# Tuning a minibinder against a CHRD domain protein

The target is a CHRD domain-containing protein from Sphingomonadales bacteria, and the sequence used may represent just one of its domains. The site consists of strands carrying threonine, methionine and histidine side chains, bordered by proline-rich loops.

Target sequence: MRMILLTLASAMMAAPVLAADPVTLKATLAGSADTDADGTGAATVTVDTTKNEVCYKLTVSGIDPATMAHIHKGAAGASGPVVVPFDPPTNGSSEGCKPVTAEVSAAIATNPGDYYVNVHNAAFPKGAIRGQLGK

Starting design, a 94-residue minibinder: QYGFKLEKADDGSIVVKINKKFKIKESLKILIEYFLSKDFYYIEAMIKADSEKTAKKIAKELIKELKKKYDFNPPPAVKRGDVWAFEAPAKLKQ

Backbone model:
């Protein structure tokens, strides 16, 4: 007649949905003989594979005002397509966050050395300074 | 009113040269088309002109010309130093 309330604490197998911590990547930006050899810069890039978001901080020196900045896909010494457009460091610095697809966030986080940050200006429209991403 | 001449550079970029017949001085020349895959591109442009009004008119006409070839809807051009710039993904019309 009286029901015994069994409160079994179910060990919920709450495998967390893997909320990976964001990956912080850096690039040293430099010119070459074919680009802005006197230009320098630095990029800090944070890739959040849970939010599918790329945040960045760019600083540059010794270049004409930047018109565009991106992450491109390409190994060292190679050129390749735009993958993540940034607001350019026109006045010397820029920072912000950009949404990306899950494929893009995962790819950059997993193989950062296949990607480079590139800063363009009118003098060097294909890029004034660049650097590979790495941990 | 404005004449556009597209000139392809050896590296696959395209330069837009604007004639001065309408008192548009030496103007922006740079249009880059990055191939992404099959029908998908990324397009960048930089426009230098004597005034903001002229640069915006050139950008509008360039975008109109690009829309003949692509589904292409860039944000308005933004001033970056001495040039106005726009960029966006583009898909070849079939």
């Amino acid at each position: 007649m009286r029901m015994i309330l069994l409160t079994l604490a179910s060990a919920m197998m709450a495998a967390p949905v893997l909320a990976a911590d964001p990956v912080t990547l850096k690039a040293t930006l430099a010119g070459s003989a074919d680009t802005d050899a006197d230009g320098t810069g630095a990029a800090t890039v944070t890739v959040d594979t849970t939010k599918n978001e790329v945040c960045y901080k760019l600083t540059v020196s010794g270049i004409d005002p930047a018109t565009m900045a991106h992450i491109h896909k390409g190994a060292a010494g190679a050129s390749g397509p735009v993958v993540v457009p940034f607001d350019p460091p026109t006045n010397g610095s820029s920072e912000g966050c950009k949404p990306v697809t899950a494929e893009v966030s995962a790819a950059i986080a997993t193989n950062p050395g296949d990607y480079y940050v590139n800063v363009h200006n009118a003098a060097f429209p294909k890029g004034a300074i660049r650097g590979q991403l790495g941990k | 009113q404005y004449g556009f001449k597209l000139e392809k550079a050896d590296d696959g970029s395209i330069v837009v040269k604007i004639n001065k017949k309408f008192k548009i001085k030496e103007s922006l020349k740079i249009l880059i088309e990055y191939f992404l895959s099959k029908d998908f591109y990324y397009i960048e442009a930089m426009i230098k002109a004597d005034s903001e009004k002229t640069a915006k008119k050139i950008a509008k006409e360039l975008i109109k010309e690009l829309k003949k070839k692509y589904d292409f809807n860039p944000p308005p051009a933004v001033k970056r130093g001495d040039v106005w710039a726009f960029e966006a993904p583009a898909k070849l019309k079939q």

All structures and outcomes here are computed predictions, and none has been measured experimentally. Each candidate carries mutations in the binder and is compared with the running best from which it is made, initially the starting design.

## 1. D11→E/L36→I/M46→S

Binder M46, on strand 3, rests against target T67, N121, A122 and P125. Binder L36, in helix 1, touches target P81, while loop residue D11 has no consistent partner. The modelled interface deteriorates sharply, and no reliable binding arrangement emerges. Serine is probably too short to replace methionine's packing, although the other mutations may contribute.

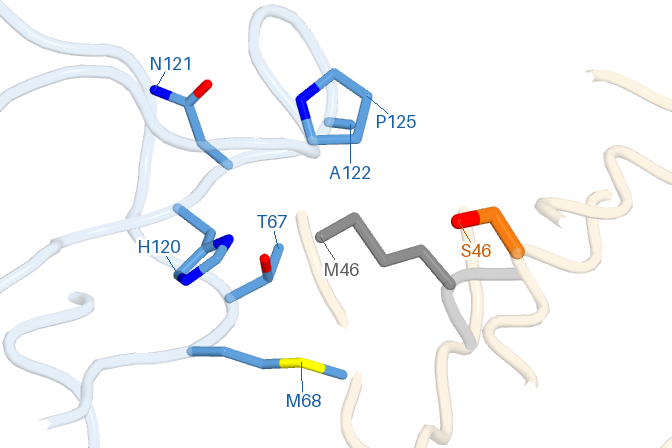
M46→S overlaid near target T67, N121, A122 and P125, with the old side chain gray, the new one orange and target residues blue. These views use one predicted model apiece and draw its polar contacts as dashes; the discussion ignores those that don't recur across predictions.

## 2. F35→W/Y42→F/M46→R

Binder F35 in helix 1 grazes target P81, Y42 on strand 3 meets target V82, and M46 reaches from target T67 to P125. This candidate is predicted to bind far more weakly and cannot be placed with confidence. Burying arginine's charge may be costly, but that effect cannot be separated from the two aromatic changes.

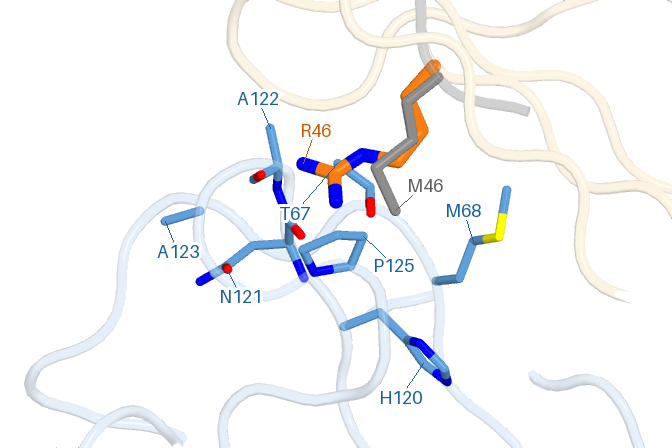
M46→R overlaid near target T67, N121, A122 and P125.

## 3. L28→H/I32→E/R80→S

In binder helix 1, L28 makes no lasting contact and I32 touches target P125. Binder R80, on strand 4, lies against target T67, P88 and T90. The combination is computed to be highly unfavorable, leaving the contacts uncertain. Polar replacements may unsettle the helix, and serine lacks arginine's reach.

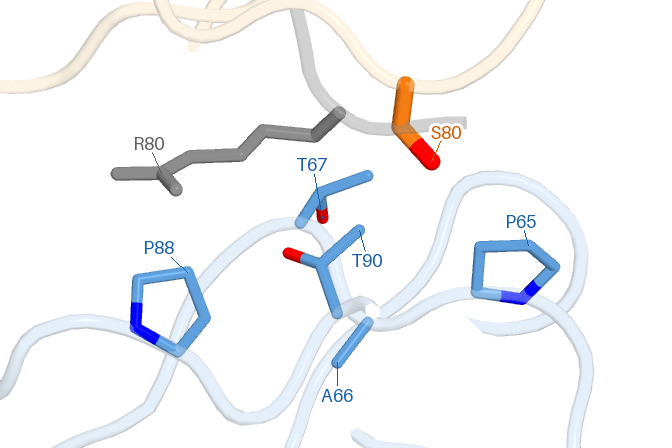
R80→S overlaid near target T67, P88 and T90.

## 4. R80→Q

Only the binder arginine facing target T67, P88 and T90 changes here. Predicted binding is much weaker, with no dependable docking. Glutamine remains polar but is shorter and neutral, so arginine's length, charge or flat guanidinium group probably matters.

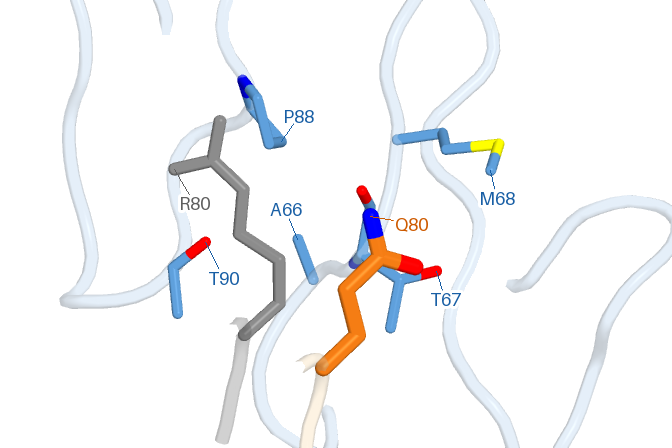
R80→Q overlaid near target T67, P88 and T90.

## 5. E44→S

Binder E44 projects from strand 3 onto target M68 and H70. With serine in its place, the modelled interface deteriorates severely and the binder's position becomes uncertain. Even a charged side chain can pack through its methylene groups, and serine likely leaves a gap over these target strands.

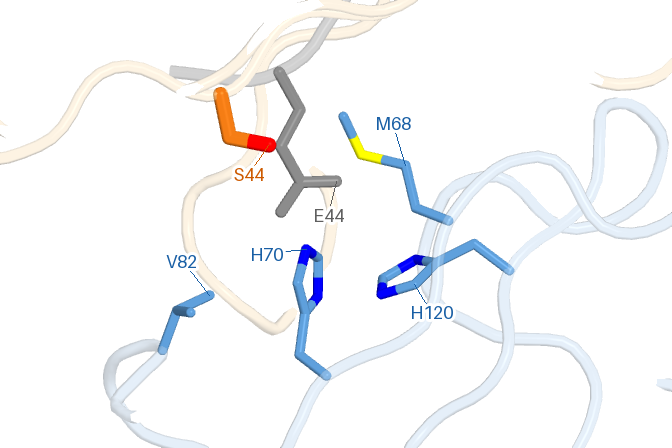
E44→S beside target M68, H70, V82 and H120.

## 6. F35→L

Binder F35, in helix 1, only brushes target P81. The modelled interface improves with leucine, and F35→L is carried forward in the new running best.

L35 itself has no steady partner on the target. Instead, binder E7 and V15 take over target P125 from I30 and I32, binder D11 reaches target P81, and binder Y34 leaves target H72. The smaller side chain may act indirectly, letting the helix settle differently and the first two strands approach the target.

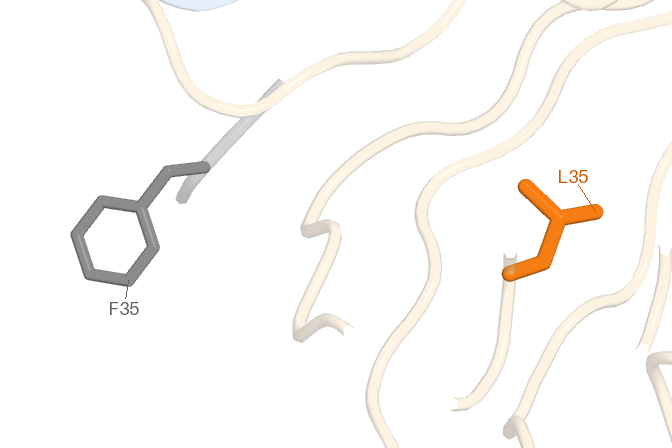
F35→L in overlay, with no target residue near enough to draw.

## 7. L31→I

Binder L31, also in helix 1, has no regular contact with the target. Its isomer is computed to be strongly unfavorable. I31 now meets target P125 and K126, and binder E33 hydrogen-bonds to the backbone of target V82. However, binder E7 loses target P125, and D11 loses target G80 and P81. Branching near the backbone may disturb the helix, producing new contacts at the expense of a better overall fit.

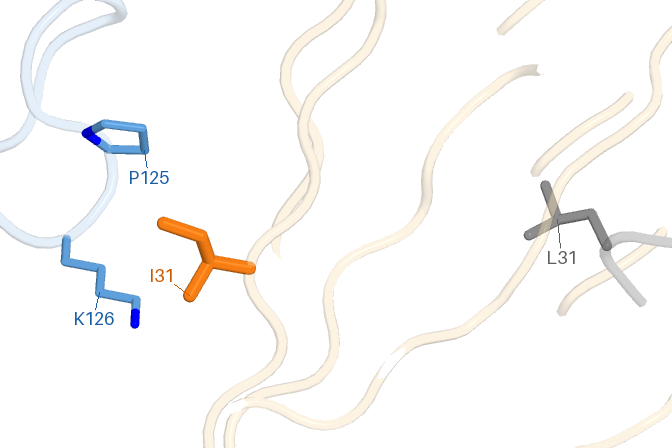
L31→I overlaid near target P125 and K126.

## 8. A9→R/D11→I/K17→E

Binder A9 on strand 1 skims target K126, and D11 lies on target G80 and P81. Binder K17 on strand 2 touches target P125 and hydrogen-bonds to the backbone of target A122. The candidate is predicted to bind more weakly.

The binder shifts, and none of the new side chains holds a contact. Binder E7 and V15 leave target P125, although R80 gains a hydrogen bond to target T90. Losing hold of the target's loops plausibly outweighs that gain.

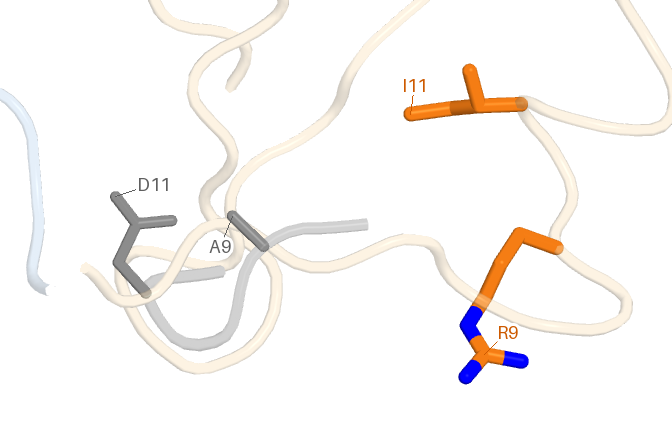
D11→I and A9→R in overlay, with no target residue near enough to draw.

## 9. E44→Y/A45→M/R80→V

Binder E44 rests on target M68, which neighboring A45 scarcely reaches, while R80 covers target T67, P88 and T90. Predicted binding falls steeply, and no clear complex forms. Removing arginine could suffice, given candidate 4, though added bulk on strand 3 may also interfere.

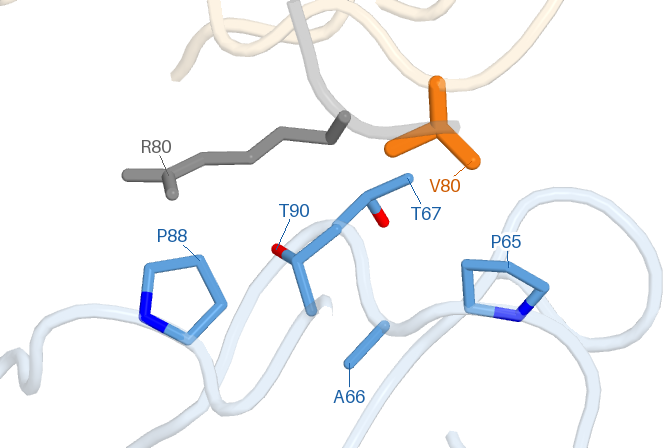
R80→V beside target T67, P88 and T90.

## 10. E7→F/K17→R/M46→F

Binder E7, K17 and M46, on strands 1, 2 and 3, all touch target P125, and the latter two also meet target A122. Enlarging all three is computed to be very unfavorable, with no trustworthy placement. Crowding around this target loop is a plausible cause, but no single mutation can be blamed.

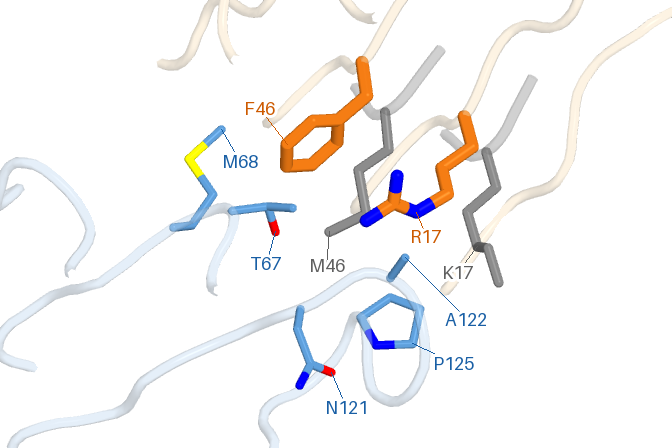
M46→F and K17→R beside target T67, N121, A122 and P125.

## 11. Y70→F

Y70 sits in a binder loop without stable target contact. Removing its hydroxyl makes the modelled interface deteriorate greatly. F70 likewise stays off the target, while binder E7 and D11 lose target P125 and P81, respectively, and binder V83 gains target T67. These indirect changes do not readily explain so large an effect.

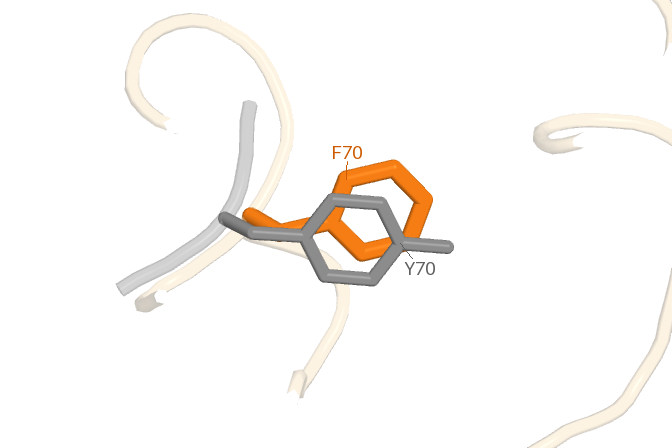
Y70→F, with no target residue near enough to draw.

## 12. A9→W

Binder A9, on strand 1, makes only glancing contact with target K126. The tryptophan candidate is predicted to bind much more weakly and finds no convincing position. Its indole ring may be too large for the space beside the target loop.

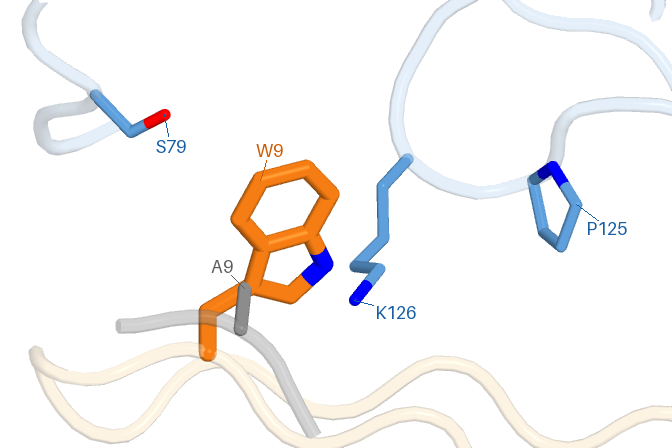
A9→W overlaid near target S79, P125 and K126.

## 13. A45→G/F86→D/E87→D

Binder A45 and F86 lightly touch target M68. Binder E87, on strand 5, packs against that methionine and hydrogen-bonds to target H70. The modelled interface deteriorates drastically, and new contacts cannot be assigned. Aspartate at 87 may fall short of the histidine, while the other two mutations could destabilize the binder's sheet.

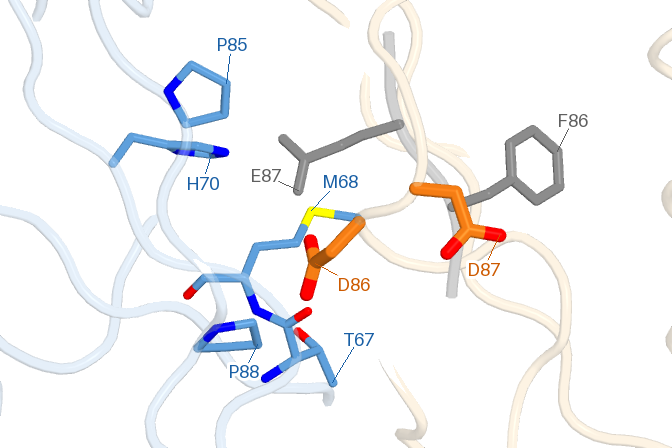
E87→D and F86→D overlaid near target M68, H70 and P85.

## 14. Y42→I/R80→L/F86→V

On the binder's sheet, Y42 contacts target V82, R80 contacts target T67, P88 and T90, and F86 grazes target M68. These aliphatic replacements are computed to be highly unfavorable, leaving no well-defined complex. Hydrophobicity apparently cannot make up for the lost shapes and polar groups, though the individual effects are unresolved.

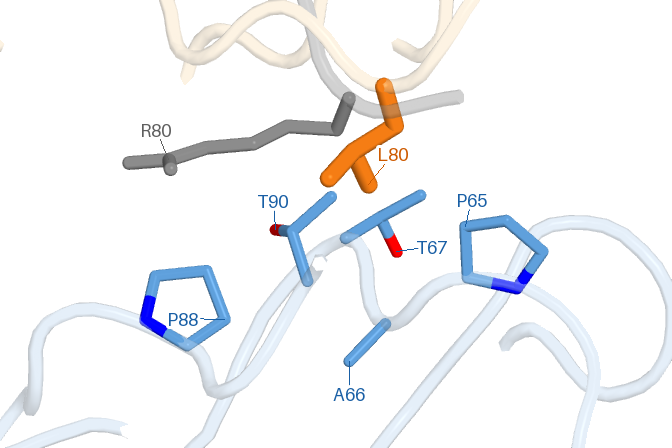
R80→L overlaid near target T67, P88 and T90.

## 15. A85→G

Binder A85, on strand 5, just reaches target T67 and M68. Without its methyl group, the binder is predicted to bind far more weakly and has no reliable orientation. Glycine may loosen the strand carrying E87 as well as removing a little packing.

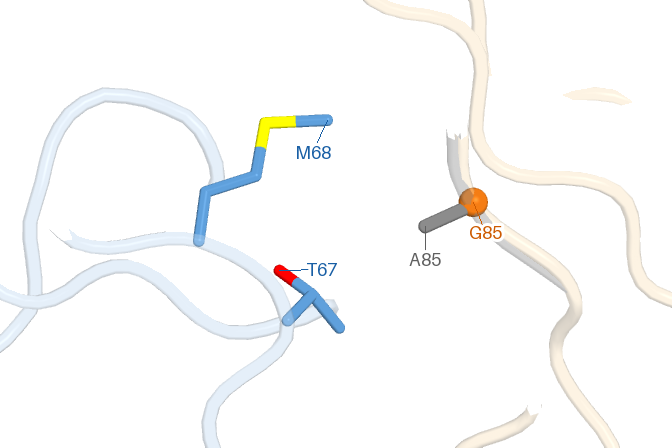
A85→G overlaid near target T67 and M68.

## 16. A85→T

The same binder alanine, in light contact with target T67 and M68, now becomes threonine. The modelled interface deteriorates, though less than with glycine. T85 packs against target T67, but its extra bulk or hydroxyl may fit poorly where the two proteins lie close. Alanine stays.

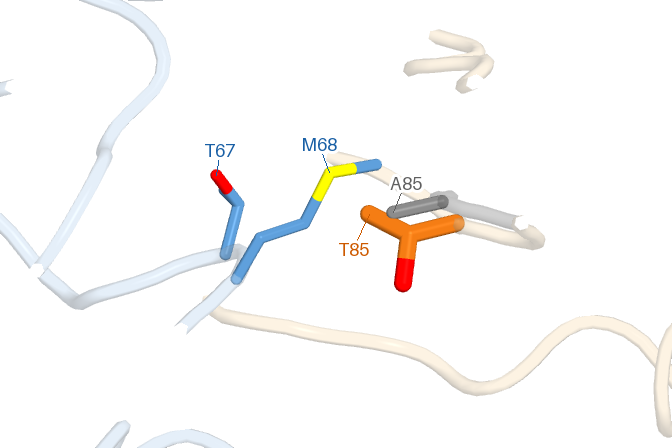
A85→T beside target T67 and M68.

## 17. Y41→N/Y70→F/P75→K

All three positions lie in binder loops. Y41 rests on target P81 and hydrogen-bonds to the backbone of target V82, whereas Y70 and P75 have no persistent contacts. This candidate is predicted to bind more tightly, and all three mutations join the running best.

N41 only brushes target P81, F70 remains out of contact, and K75 sits near the like charge of target K98. Binder D11 exchanges target P81 for H72 and S79, while E7 loses target P125. The contacts offer no clear explanation for the gain. Since Y70→F alone is very unfavorable, its effect seems to depend on, or be offset by, the accompanying mutations.

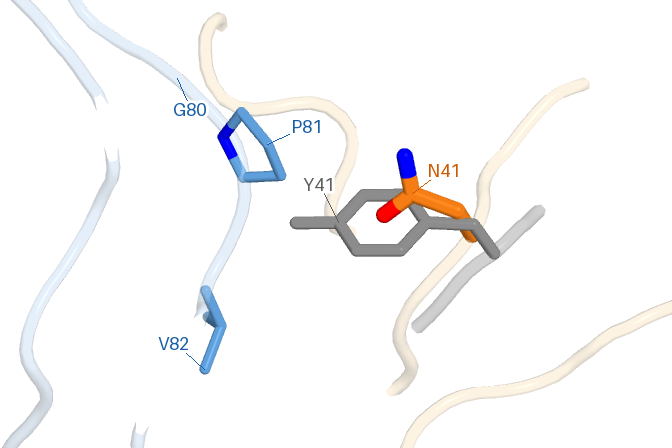
Y41→N beside target G80, P81 and V82.

## 18. N41→Y

Binder N41, at the edge of target P81, reverts to tyrosine while F70 and K75 remain. Predicted binding weakens. The tyrosine does not recover its earlier contacts, although binder R80 gains a hydrogen bond to target T90. This reversal isolates position 41: asparagine is preferred in this background, perhaps because it suits the loop's conformation.

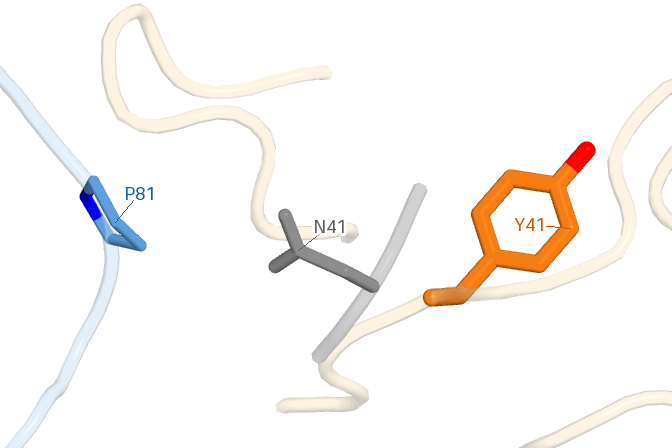
N41→Y beside target P81.

## 19. E44→M/R80→Y/A85→P

Binder E44 meets target M68, R80 spans target T67, P88 and T90, and A85 skims target T67 and M68. Together the mutations are computed to be strongly unfavorable.

M44 spreads across target M68, H70, V82 and H120, and the binder's new proline touches target T67. Y80 keeps target T67 and T90 but loses P88. Proline lacks the backbone NH used in strand pairing, so a distorted sheet or the missing arginine may outweigh the broader packing.

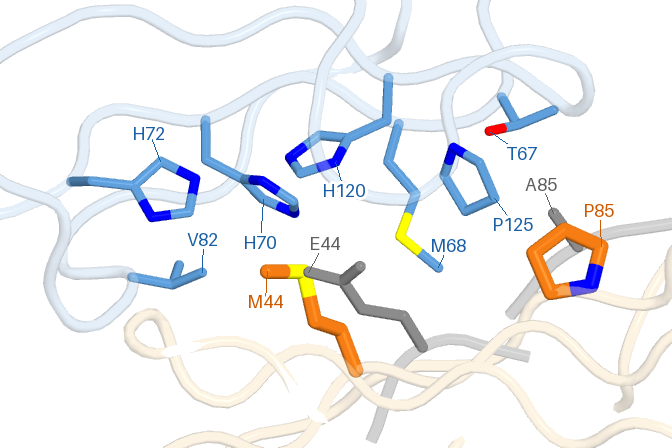
E44→M and A85→P beside target T67, M68, H70, V82 and H120.

## What this target wants from a binder

The best design overall is candidate 17, carrying F35→L/Y41→N/Y70→F/P75→K. It is predicted to bind much more tightly than the starting design, and its interface is modelled with confidence.

Final sequence: QYGFKLEKADDGSIVVKINKKFKIKESLKILIEYLLSKDFNYIEAMIKADSEKTAKKIAKELIKELKKKFDFNPKPAVKRGDVWAFEAPAKLKQ

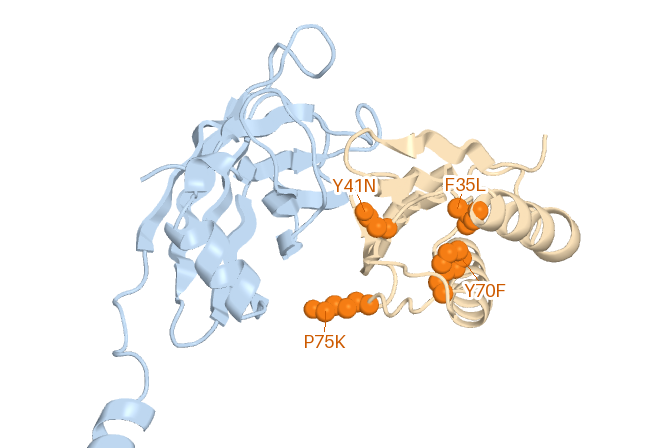
The whole final complex, with the target pale blue, the binder pale orange and side chains that differ from the start as orange spheres.

The predictions favor a binder sheet presenting long side chains. Single mutations support arginine at 80, against target T67, P88 and T90, and glutamate at 44, against target M68. Binder M46 bridges target T67, A122 and P125, Y42 covers target V82, and E87 hydrogen-bonds to target H70. These three also appear worth keeping, although they are changed only in combinations.

Around this center, the predictions favor alanine at binder positions 9 and 85, leucine at 31 and 35, and asparagine at 41 alongside F70 and K75. Binder D11 meets target H72, S79 and G80, and V15 supplies a small hydrophobic partner for target P125. The computed outcomes argue against shortening the central side chains, adding great bulk at 9 or putting glycine at 85. They also caution against pursuing contacts for their own sake, since several candidates gain packing or a hydrogen bond and are still predicted to bind more weakly.